# Side-chain changes in a minibinder modeled against FlhA

The target was the flagellar biosynthesis protein FlhA from Gammaproteobacteria, possibly a single domain of it.

Target sequence: MPVITLIPELEQILHQTMQASGGESAGIEPGLAERLQTSLSQATQEQELKGEPAVLLTSGVLRSTLAKFVKNTIPSLRVLSYQEIPDEKQIRIVQAVGN

Starting binder sequence: SMSPRAKLYKLAIFAVKLEIKFVAGLIKKGYIKSAKKEIEEYSERYTSLLNRLKRKPTEESKELMEFLEKALKKLKEFKKEV

Predicted complex (target, then binder):
């Protein structure tokens, strides 16, 4: 199963943002939200052009927030946490997103 | 170089570290209801993952299993604080 990840620095920034807002998903800064949507949309499109699924792996803190974040704008992108991967599933990291 | 599975486990350890730090920060800032919610959720997830890994342990999963045990102990400590 091919998977997309966030670079560690971006994941840390998103965690800090969530912490500052008390764990609420509405805390993502608009500028960061725009860049994140653009990067995830591009990574999703690249997978679709290959005829492969688009799956984002992230931490449990971010999983539901990111799933809601992309639901309407990138509906083909599936979001899972690192811990949700079944033991029998083979994983191939195809891209790490972030700046 | 590391296999794809080993890389995934290293990322999982990184995520667990961030999740523990996230909960500690919620407690420190006084977001107690949120901290209680996350403690319960992460305890369940770490326990479930640890049990799955224990059924078929590998050299690649060893470090993650050890870190999950430490994380579960830390969550028990946080639970006493809230």
């Amino acid at each position: 199963m091919p998977v997309i990840t966030l670079i560690p620095e971006l994941e840390q920034i998103l965690h800090q943002t969530m912490q500052a807002s008390g764990g609420e998903s509405a805390g993502i800064e608009p500028g960061l939200a725009e860049r994140l949507q653009t990067s995830l949309s591009q990574a999703t499109q690249e997978q679709e052009l290959k005829g492969e699924p688009a799956v984002l792996l992230t931490s449990g803190v971010l999983r539901s927030t990111l799933a809601k974040f992309v639901k309407n704008t990138i509906p083909s992108l599936r979001v899972l946490s690192y811990q949700e991967i079944p033991d029998e599933k083979q994983i191939r990291i195809v891209q790490a997103v972030g700046n | 170089s590391m296999s794809p599975r080993a890389k995934l486990y290293k990322l999982a350890i990184f995520a667990v570290k961030l999740e523990i730090k996230f909960v500690a920060g919620l407690i420190k800032k006084g977001y107690i209801k949120s901290a209680k919610k996350e403690i319960e959720e992460y305890s369940e997830r770490y326990t479930s993952l640890l049990n799955r890994l224990k059924r078929k342990p590998t050299e690649e999963s060893k470090e993650l299993m050890e870190f999950l045990e430490k994380a579960l102990k830390k969550l028990k400590e946080f639970k006493k604080e809230v």

All structures and effects on binding described here were computed, and none was tested by experiment.

## Trial 1: L11V and R52T

L11V with R52T decreased predicted affinity relative to the starting design, which remained the incumbent. On the binder's first helix, Leu11 had rested against target Tyr82. On its second, Arg52 had formed a salt bridge with target Asp87 and hydrogen bonds to the backbone of Gln83 and Ile85. The shorter replacements may have lacked the reach, but the variant could not be placed reliably.

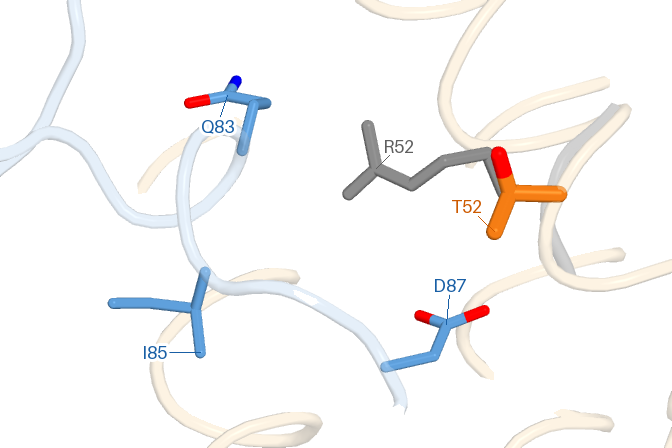
R52T near target Gln83, Ile85 and Asp87, with the old side chain in gray, the new one in orange and target residues in blue. Dashes in these pictures mark polar contacts in a single prediction; the text counts only contacts that most of the models share.

## Trial 2: E19K and Y31F

Predicted affinity fell sharply with E19K and Y31F, and both were discarded. Binder Glu19, in the first helix, had hydrogen-bonded to the target's Gly60 backbone, while loop residue Tyr31 lay against target Gly22. Lysine cannot accept a hydrogen bond as a carboxylate does, and phenylalanine lacks tyrosine's hydroxyl. No dependable model showed which loss mattered.

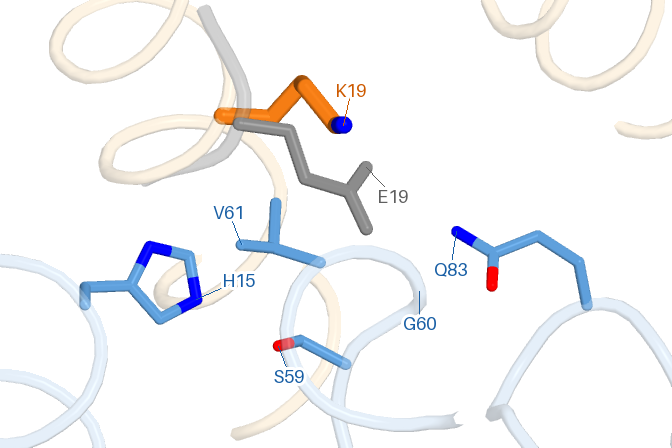
E19K beside target Ser59, Gly60 and Val61.

## Trial 3: R5Y, S34E and R52E

Combining R5Y, S34E and R52E lowered predicted affinity, so the incumbent stood. Binder Arg5 and Ser34 had hydrogen-bonded to the target backbone at Lys89 and Gly22, respectively. Glutamate at position 52 might repel target Asp87, arginine's former partner, although the binding geometry was too uncertain to confirm this.

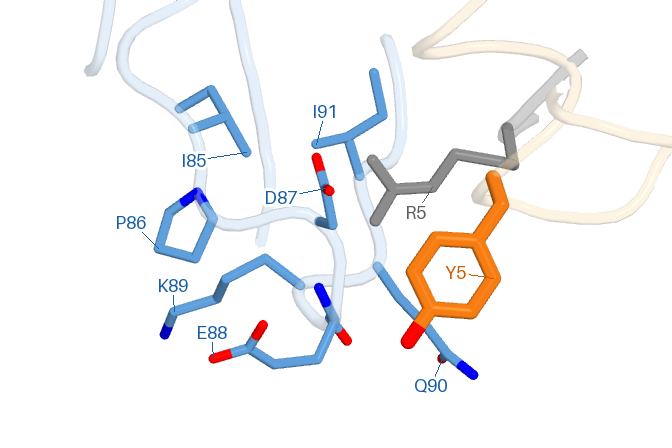
R5Y and the target segment from Ile85 to Ile91.

## Trial 4: E19A and L26R

E19A and L26R together decreased predicted affinity and were rejected. Alanine removed the binder carboxylate that had engaged target Gly60, and arginine put a charge where the first helix's Leu26 had covered target Gly22. Either could have been costly; the calculation again yielded no trustworthy arrangement of the partners.

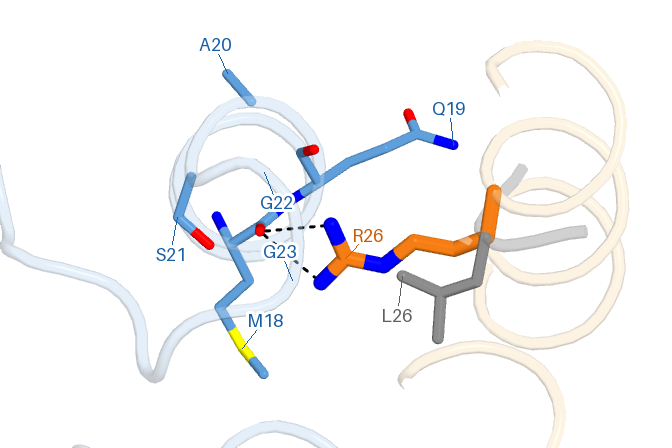
L26R and target residues Met18 through Gly23.

## Trial 5: E38H

E38H increased predicted affinity and gave a new incumbent. Binder Glu38, in the second helix, had made no consistent target contact, and histidine only grazed target Gly23. Elsewhere, binder Arg5 gained a hydrogen bond to the target's Pro86 backbone, and binder Tyr42 settled against target Val61. The benefit may therefore have been indirect, since the histidine's own contact explained little.

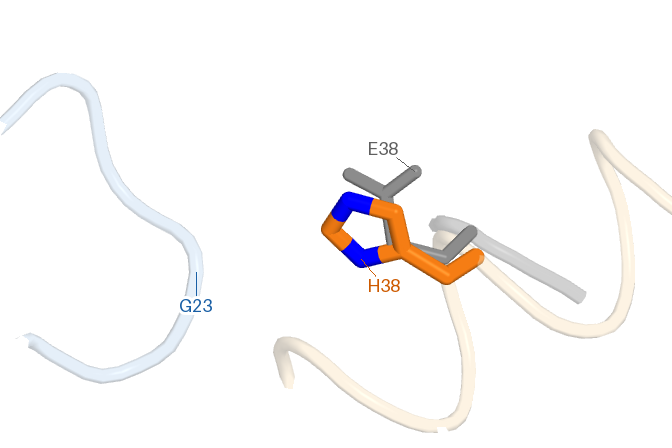
E38H near target Gly23.

## Trial 6: R5A and Y31H

With R5A and Y31H, predicted affinity declined, and neither was kept. Binder Arg5 had hydrogen-bonded to the backbone of target Pro86, Asp87 and Lys89, whereas alanine found no lasting partner. Binder His31 still covered target Gly22 but lacked tyrosine's bond to the Ala20 backbone. Both changes removed polar links to the target's main chain, a plausible cause of the decline.

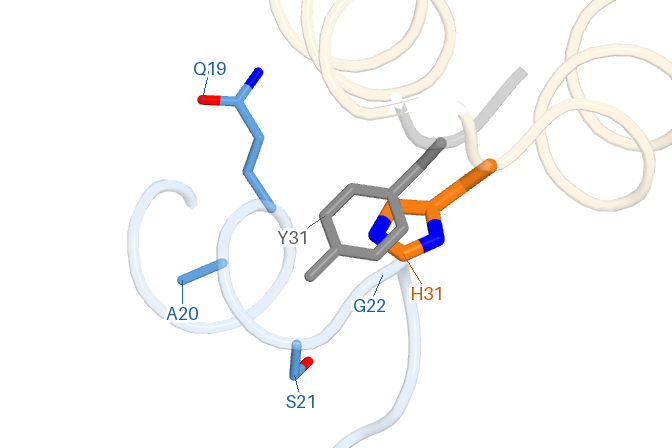
Y31H beside target Ala20 and Gly22.

## Trial 7: L8W, A15Q and R52K

The combination of L8W, A15Q and R52K decreased predicted affinity and was dropped. In the binder's first helix, Trp8 retained leucine's contact with target Ile91 but lost Ile85, while Gln15 added hydrogen bonds to target Glu11 and the Ser59 backbone. Binder Lys52 touched target Asp87 without arginine's salt bridge, and binder Arg5 lost bonds to the same loop. These losses apparently outweighed the new hydrogen bonds.

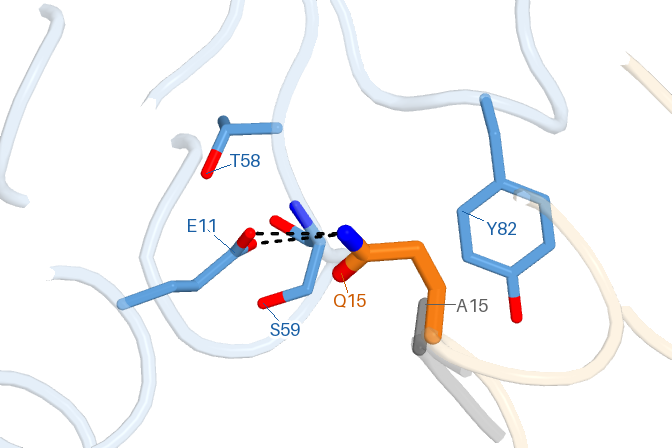
A15Q among target Glu11, Ser59 and Tyr82.

## Trial 8: E19D, L49Q and R52K

Predicted affinity rose with E19D, L49Q and R52K, and all three entered the incumbent. Binder Asp19 hydrogen-bonded to the backbone of target Val61 as well as Gly60, suggesting that a shorter carboxylate suited this helix end. In the binder's second helix, Leu49 had merely brushed target Gln83; glutamine hydrogen-bonded to it and to the Tyr82 backbone. Binder Lys52 again gave up the salt bridge, so the other changes probably compensated for it.

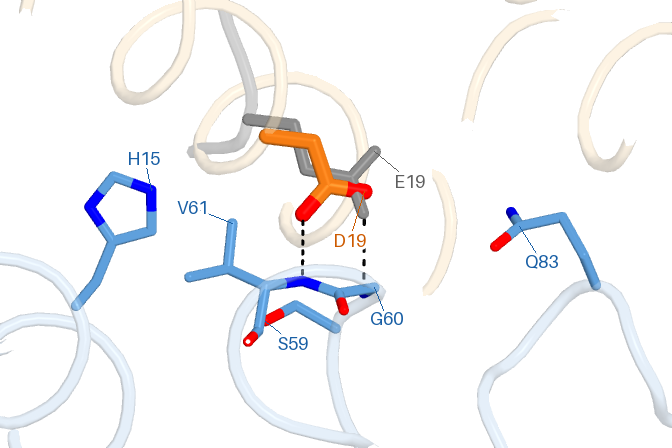
E19D next to target Ser59, Gly60 and Val61.

## Trial 9: P4D

P4D produced a large increase in predicted affinity and was adopted. Near the start of the binder's first helix, proline had scarcely reached target Ile91. Aspartate lay against the target strand at Arg92 and Ile93 and hydrogen-bonded to the Ile93 backbone. Binder Leu8 also moved away from target Tyr82 and gained contact with Val3 and Ile93. The polar anchor may have helped seat this leucine among hydrophobic side chains.

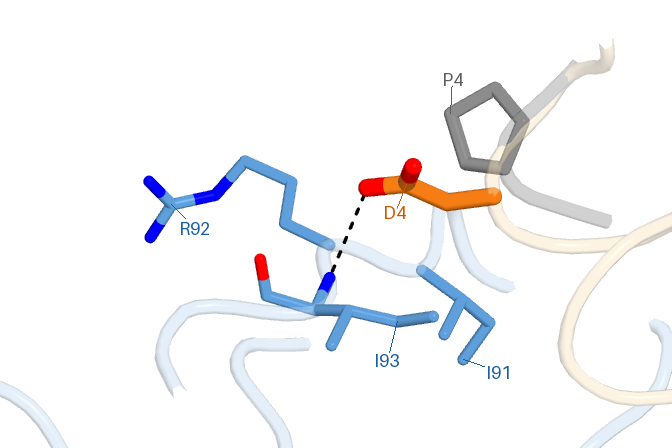
P4D alongside target Ile91, Arg92 and Ile93.

## Trial 10: L18V

L18V decreased predicted affinity markedly, and leucine was retained. Binder Leu18, midway along the first helix, had spanned target Glu11 and His15, but valine reached only His15. Farther away, binder Asp4 lost its packing against target Ile93, and binder Leu8 left Val3 and Ile93. Shortening this side chain seemed to disturb the seating of the helix.

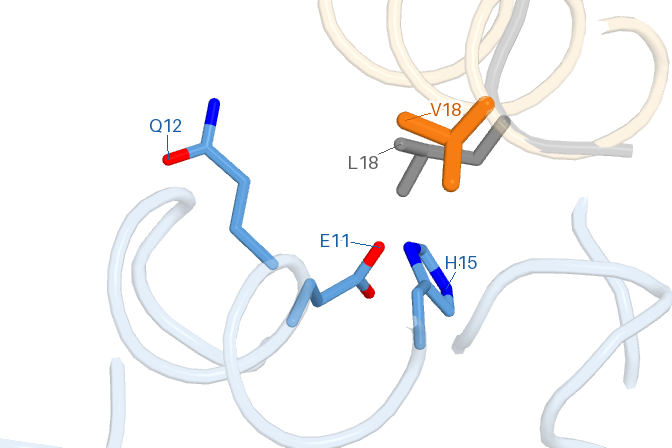
L18V facing target Glu11, Gln12 and His15.

## Trial 11: G25Q

G25Q left predicted affinity essentially unchanged, and the incumbent kept its glycine. Late in the binder's first helix, both residues made only glancing contact with target Gln19. The position apparently had room for a flexible side chain but offered it no useful partner.

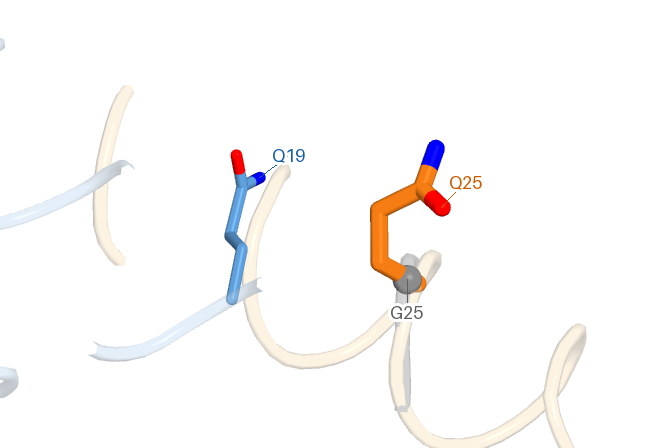
G25Q near target Gln19.

## Trial 12: G25P and L26Y

A steep drop in predicted affinity followed G25P with L26Y, and both were rejected. Binder Pro25 pressed against target Gln19, and binder Tyr26 lay on target Gly23 rather than Gly22. Binder Leu8 again lost target Val3 and Ile93. Proline, unlike glutamine, lacks the backbone NH that sustains a helix and may have distorted it, although the bulkier tyrosine could also have been responsible.

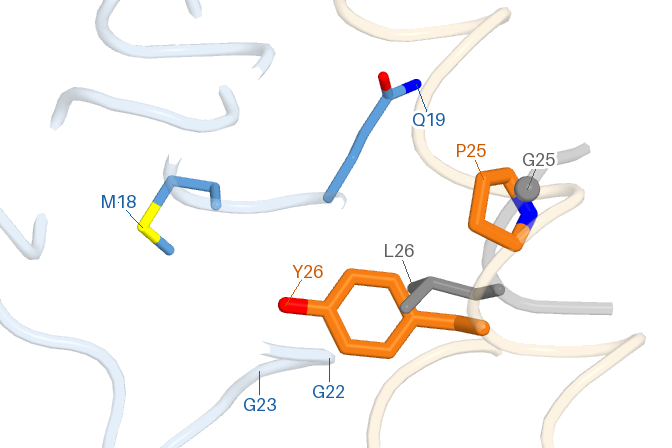
G25P and L26Y beside target Gln19, Gly22 and Gly23.

## Trial 13: R45G and K52R

R45G and K52R raised predicted affinity, and both were carried forward. Binder Arg45, in the second helix, had touched target Gln83 but sat close to the similarly charged Arg63. Glycine surrendered most of that contact and removed the charge. Restored binder Arg52 regained the salt bridge to target Asp87 and a hydrogen bond to the Gln83 backbone. Relieved repulsion and renewed attraction could each have contributed.

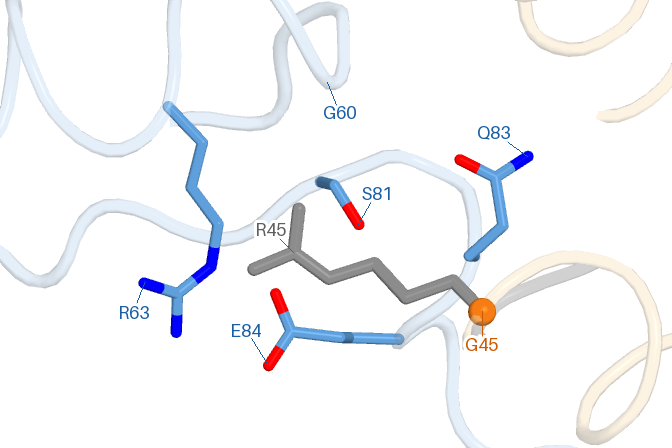
R45G near target Arg63 and Gln83.

## Trial 14: D4E and Y46E

Predicted affinity decreased greatly with D4E and Y46E, leaving the incumbent in place. Binder Glu4 preserved the hydrogen bond to the target's Ile93 backbone but lost aspartate's packing against Arg92 and Ile93. In the second helix, Glu46 hardly reached target Gln83, which tyrosine had covered. Binder Leu8 also withdrew from target Val3, Leu57 and Ile93. Keeping the charge and hydrogen bond at position 4 thus did not protect the surrounding fit.

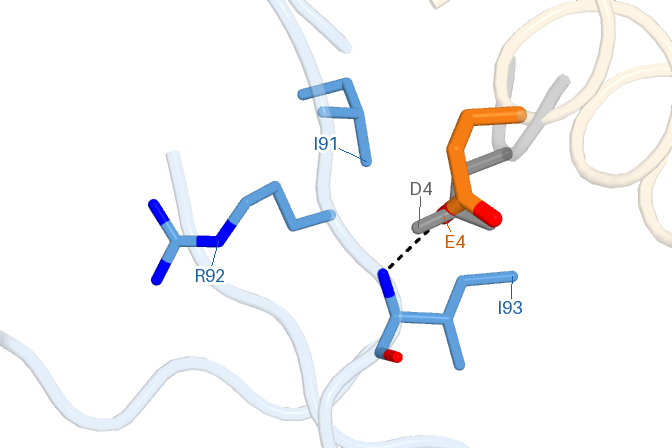
D4E alongside target Arg92 and Ile93.

## Trial 15: L8R

L8R caused a large decrease in predicted affinity and was discarded. Binder Leu8 had nestled among target Val3, Leu57, Ile85, Ile91 and Ile93. Of this packing, arginine kept only Ile91, instead forming a salt bridge with target Asp87 and hydrogen bonds to the nearby backbone. Binder Asp4 also lost its hold on the target strand. Exposed polar bonds, which compete with water, were probably poor compensation for the hydrophobic contacts.

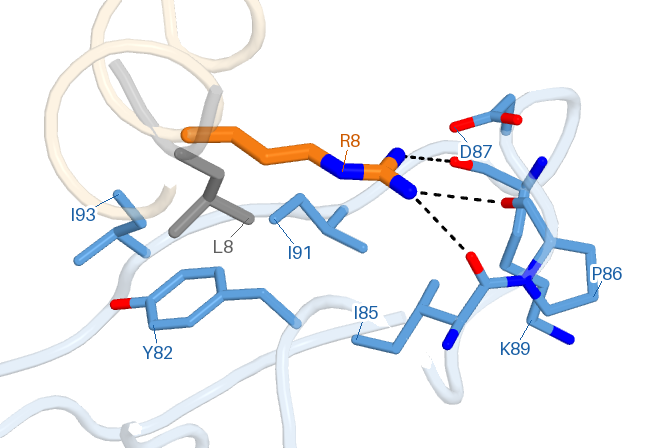
L8R among target Ile85, Asp87, Ile91 and Ile93.

## Trial 16: F14M and A15Q

F14M paired with A15Q lowered predicted affinity substantially, and neither survived. In the first helix, binder Phe14 had covered target Pro8, Glu11 and Gln12; methionine touched only Pro8. Binder Gln15 kept alanine's contacts with target Ser59 and Tyr82 without adding hydrogen bonds, and binder Asp4 detached from target Ile93. Loss of the ring or crowding at position 15 might have shifted the helix.

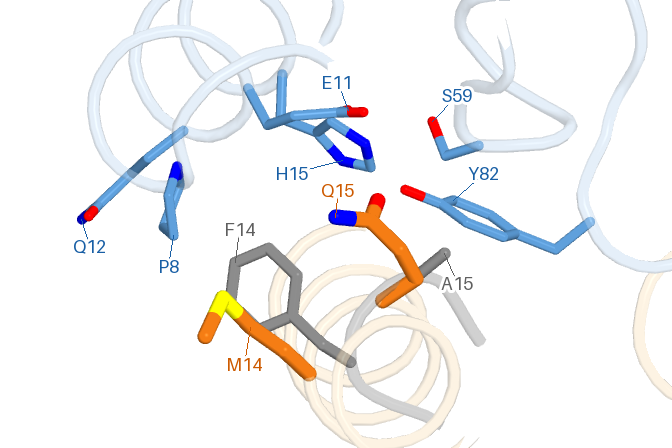
F14M and A15Q near target Pro8, Glu11, Ser59 and Tyr82.

## Trial 17: F14Y and Y42L

Predicted affinity increased with F14Y and Y42L, and this variant became the incumbent. Like methionine, binder Tyr14 packed only against target Pro8, but it kept a ring and hydrogen-bonded to that residue's backbone. In the second helix, Leu42 maintained contact with target Gly60 and Val61 while losing tyrosine's backbone bond. Binder Asp19 gained a hydrogen bond to target Ser59. The new bonds may have helped, but neither change was tested alone.

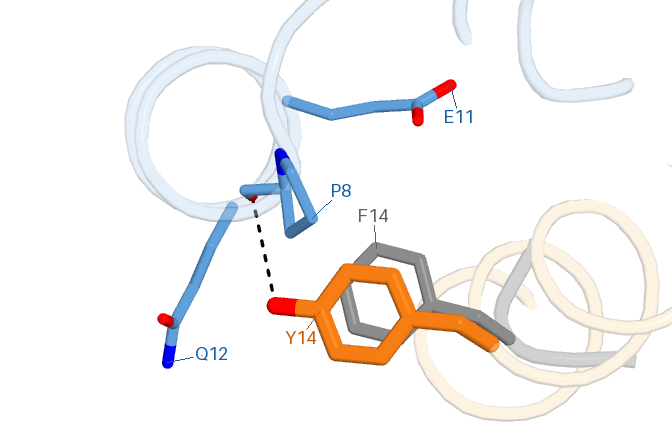
F14Y beside target Pro8, Glu11 and Gln12.

## Trial 18: K21I

K21I made no appreciable difference to predicted affinity, so lysine stayed. This residue of the binder's first helix hydrogen-bonded to target Gln19 through its own backbone, and isoleucine did the same. The side chain's identity appeared to matter little.

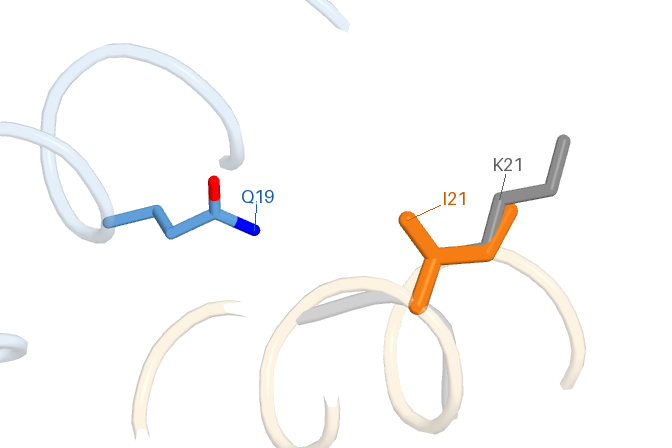
K21I near target Gln19.

## The resulting design

The best design came from trial 17. It carried P4D, F14Y, E19D, E38H, Y42L, R45G and L49Q, with position 52 returned to arginine. Its interface was modeled with confidence, and its predicted affinity was much higher than that of the starting design.

Final binder sequence: SMSDRAKLYKLAIYAVKLDIKFVAGLIKKGYIKSAKKHIEELSEGYTSQLNRLKRKPTEESKELMEFLEKALKKLKEFKKEV

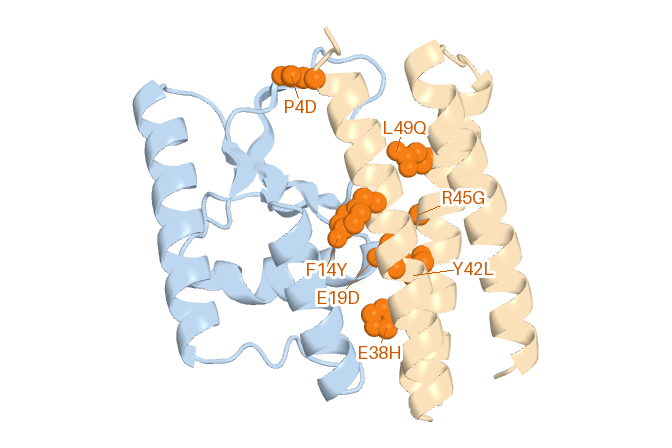
The final complex, with the target in pale blue, the binder in pale orange and side chains that differ from the start as orange spheres.

## What the predictions favored against FlhA

The predictions favored a first helix anchored by Asp4 on the target's Arg92–Ile93 strand, Leu8 in the neighboring hydrophobic patch and Leu18 across target Glu11 and His15. Single changes supported each of these choices. Binder Leu11 and Ala15 against target Tyr82, and Phe22 against Met18 and Val61, extended the modeled nonpolar surface.

Evidence from combined changes was less specific. It favored polar binder groups able to reach the target backbone: Arg5 at the Pro86–Lys89 loop, Tyr14 at Pro8, Asp19 at Gly60 and Val61, and Gln49 at Tyr82. It also favored Arg52 opposite target Asp87 and no positive charge at binder position 45, near target Arg63. Histidine was preferred to glutamate at binder position 38, while positions 21 and 25 tolerated isoleucine and glutamine, respectively, without benefit.

The predictions argued most directly against arginine at binder position 8 and valine at 18. Glutamate at 4, tryptophan at 8, glutamine at 15, lysine or alanine at 19, proline at 25 and replacements of Arg5, Leu26 or Tyr31 appeared only in combinations with lower predicted affinity. New polar bonds tended to accompany predicted gains when the hydrophobic packing around binder Leu8 stayed intact.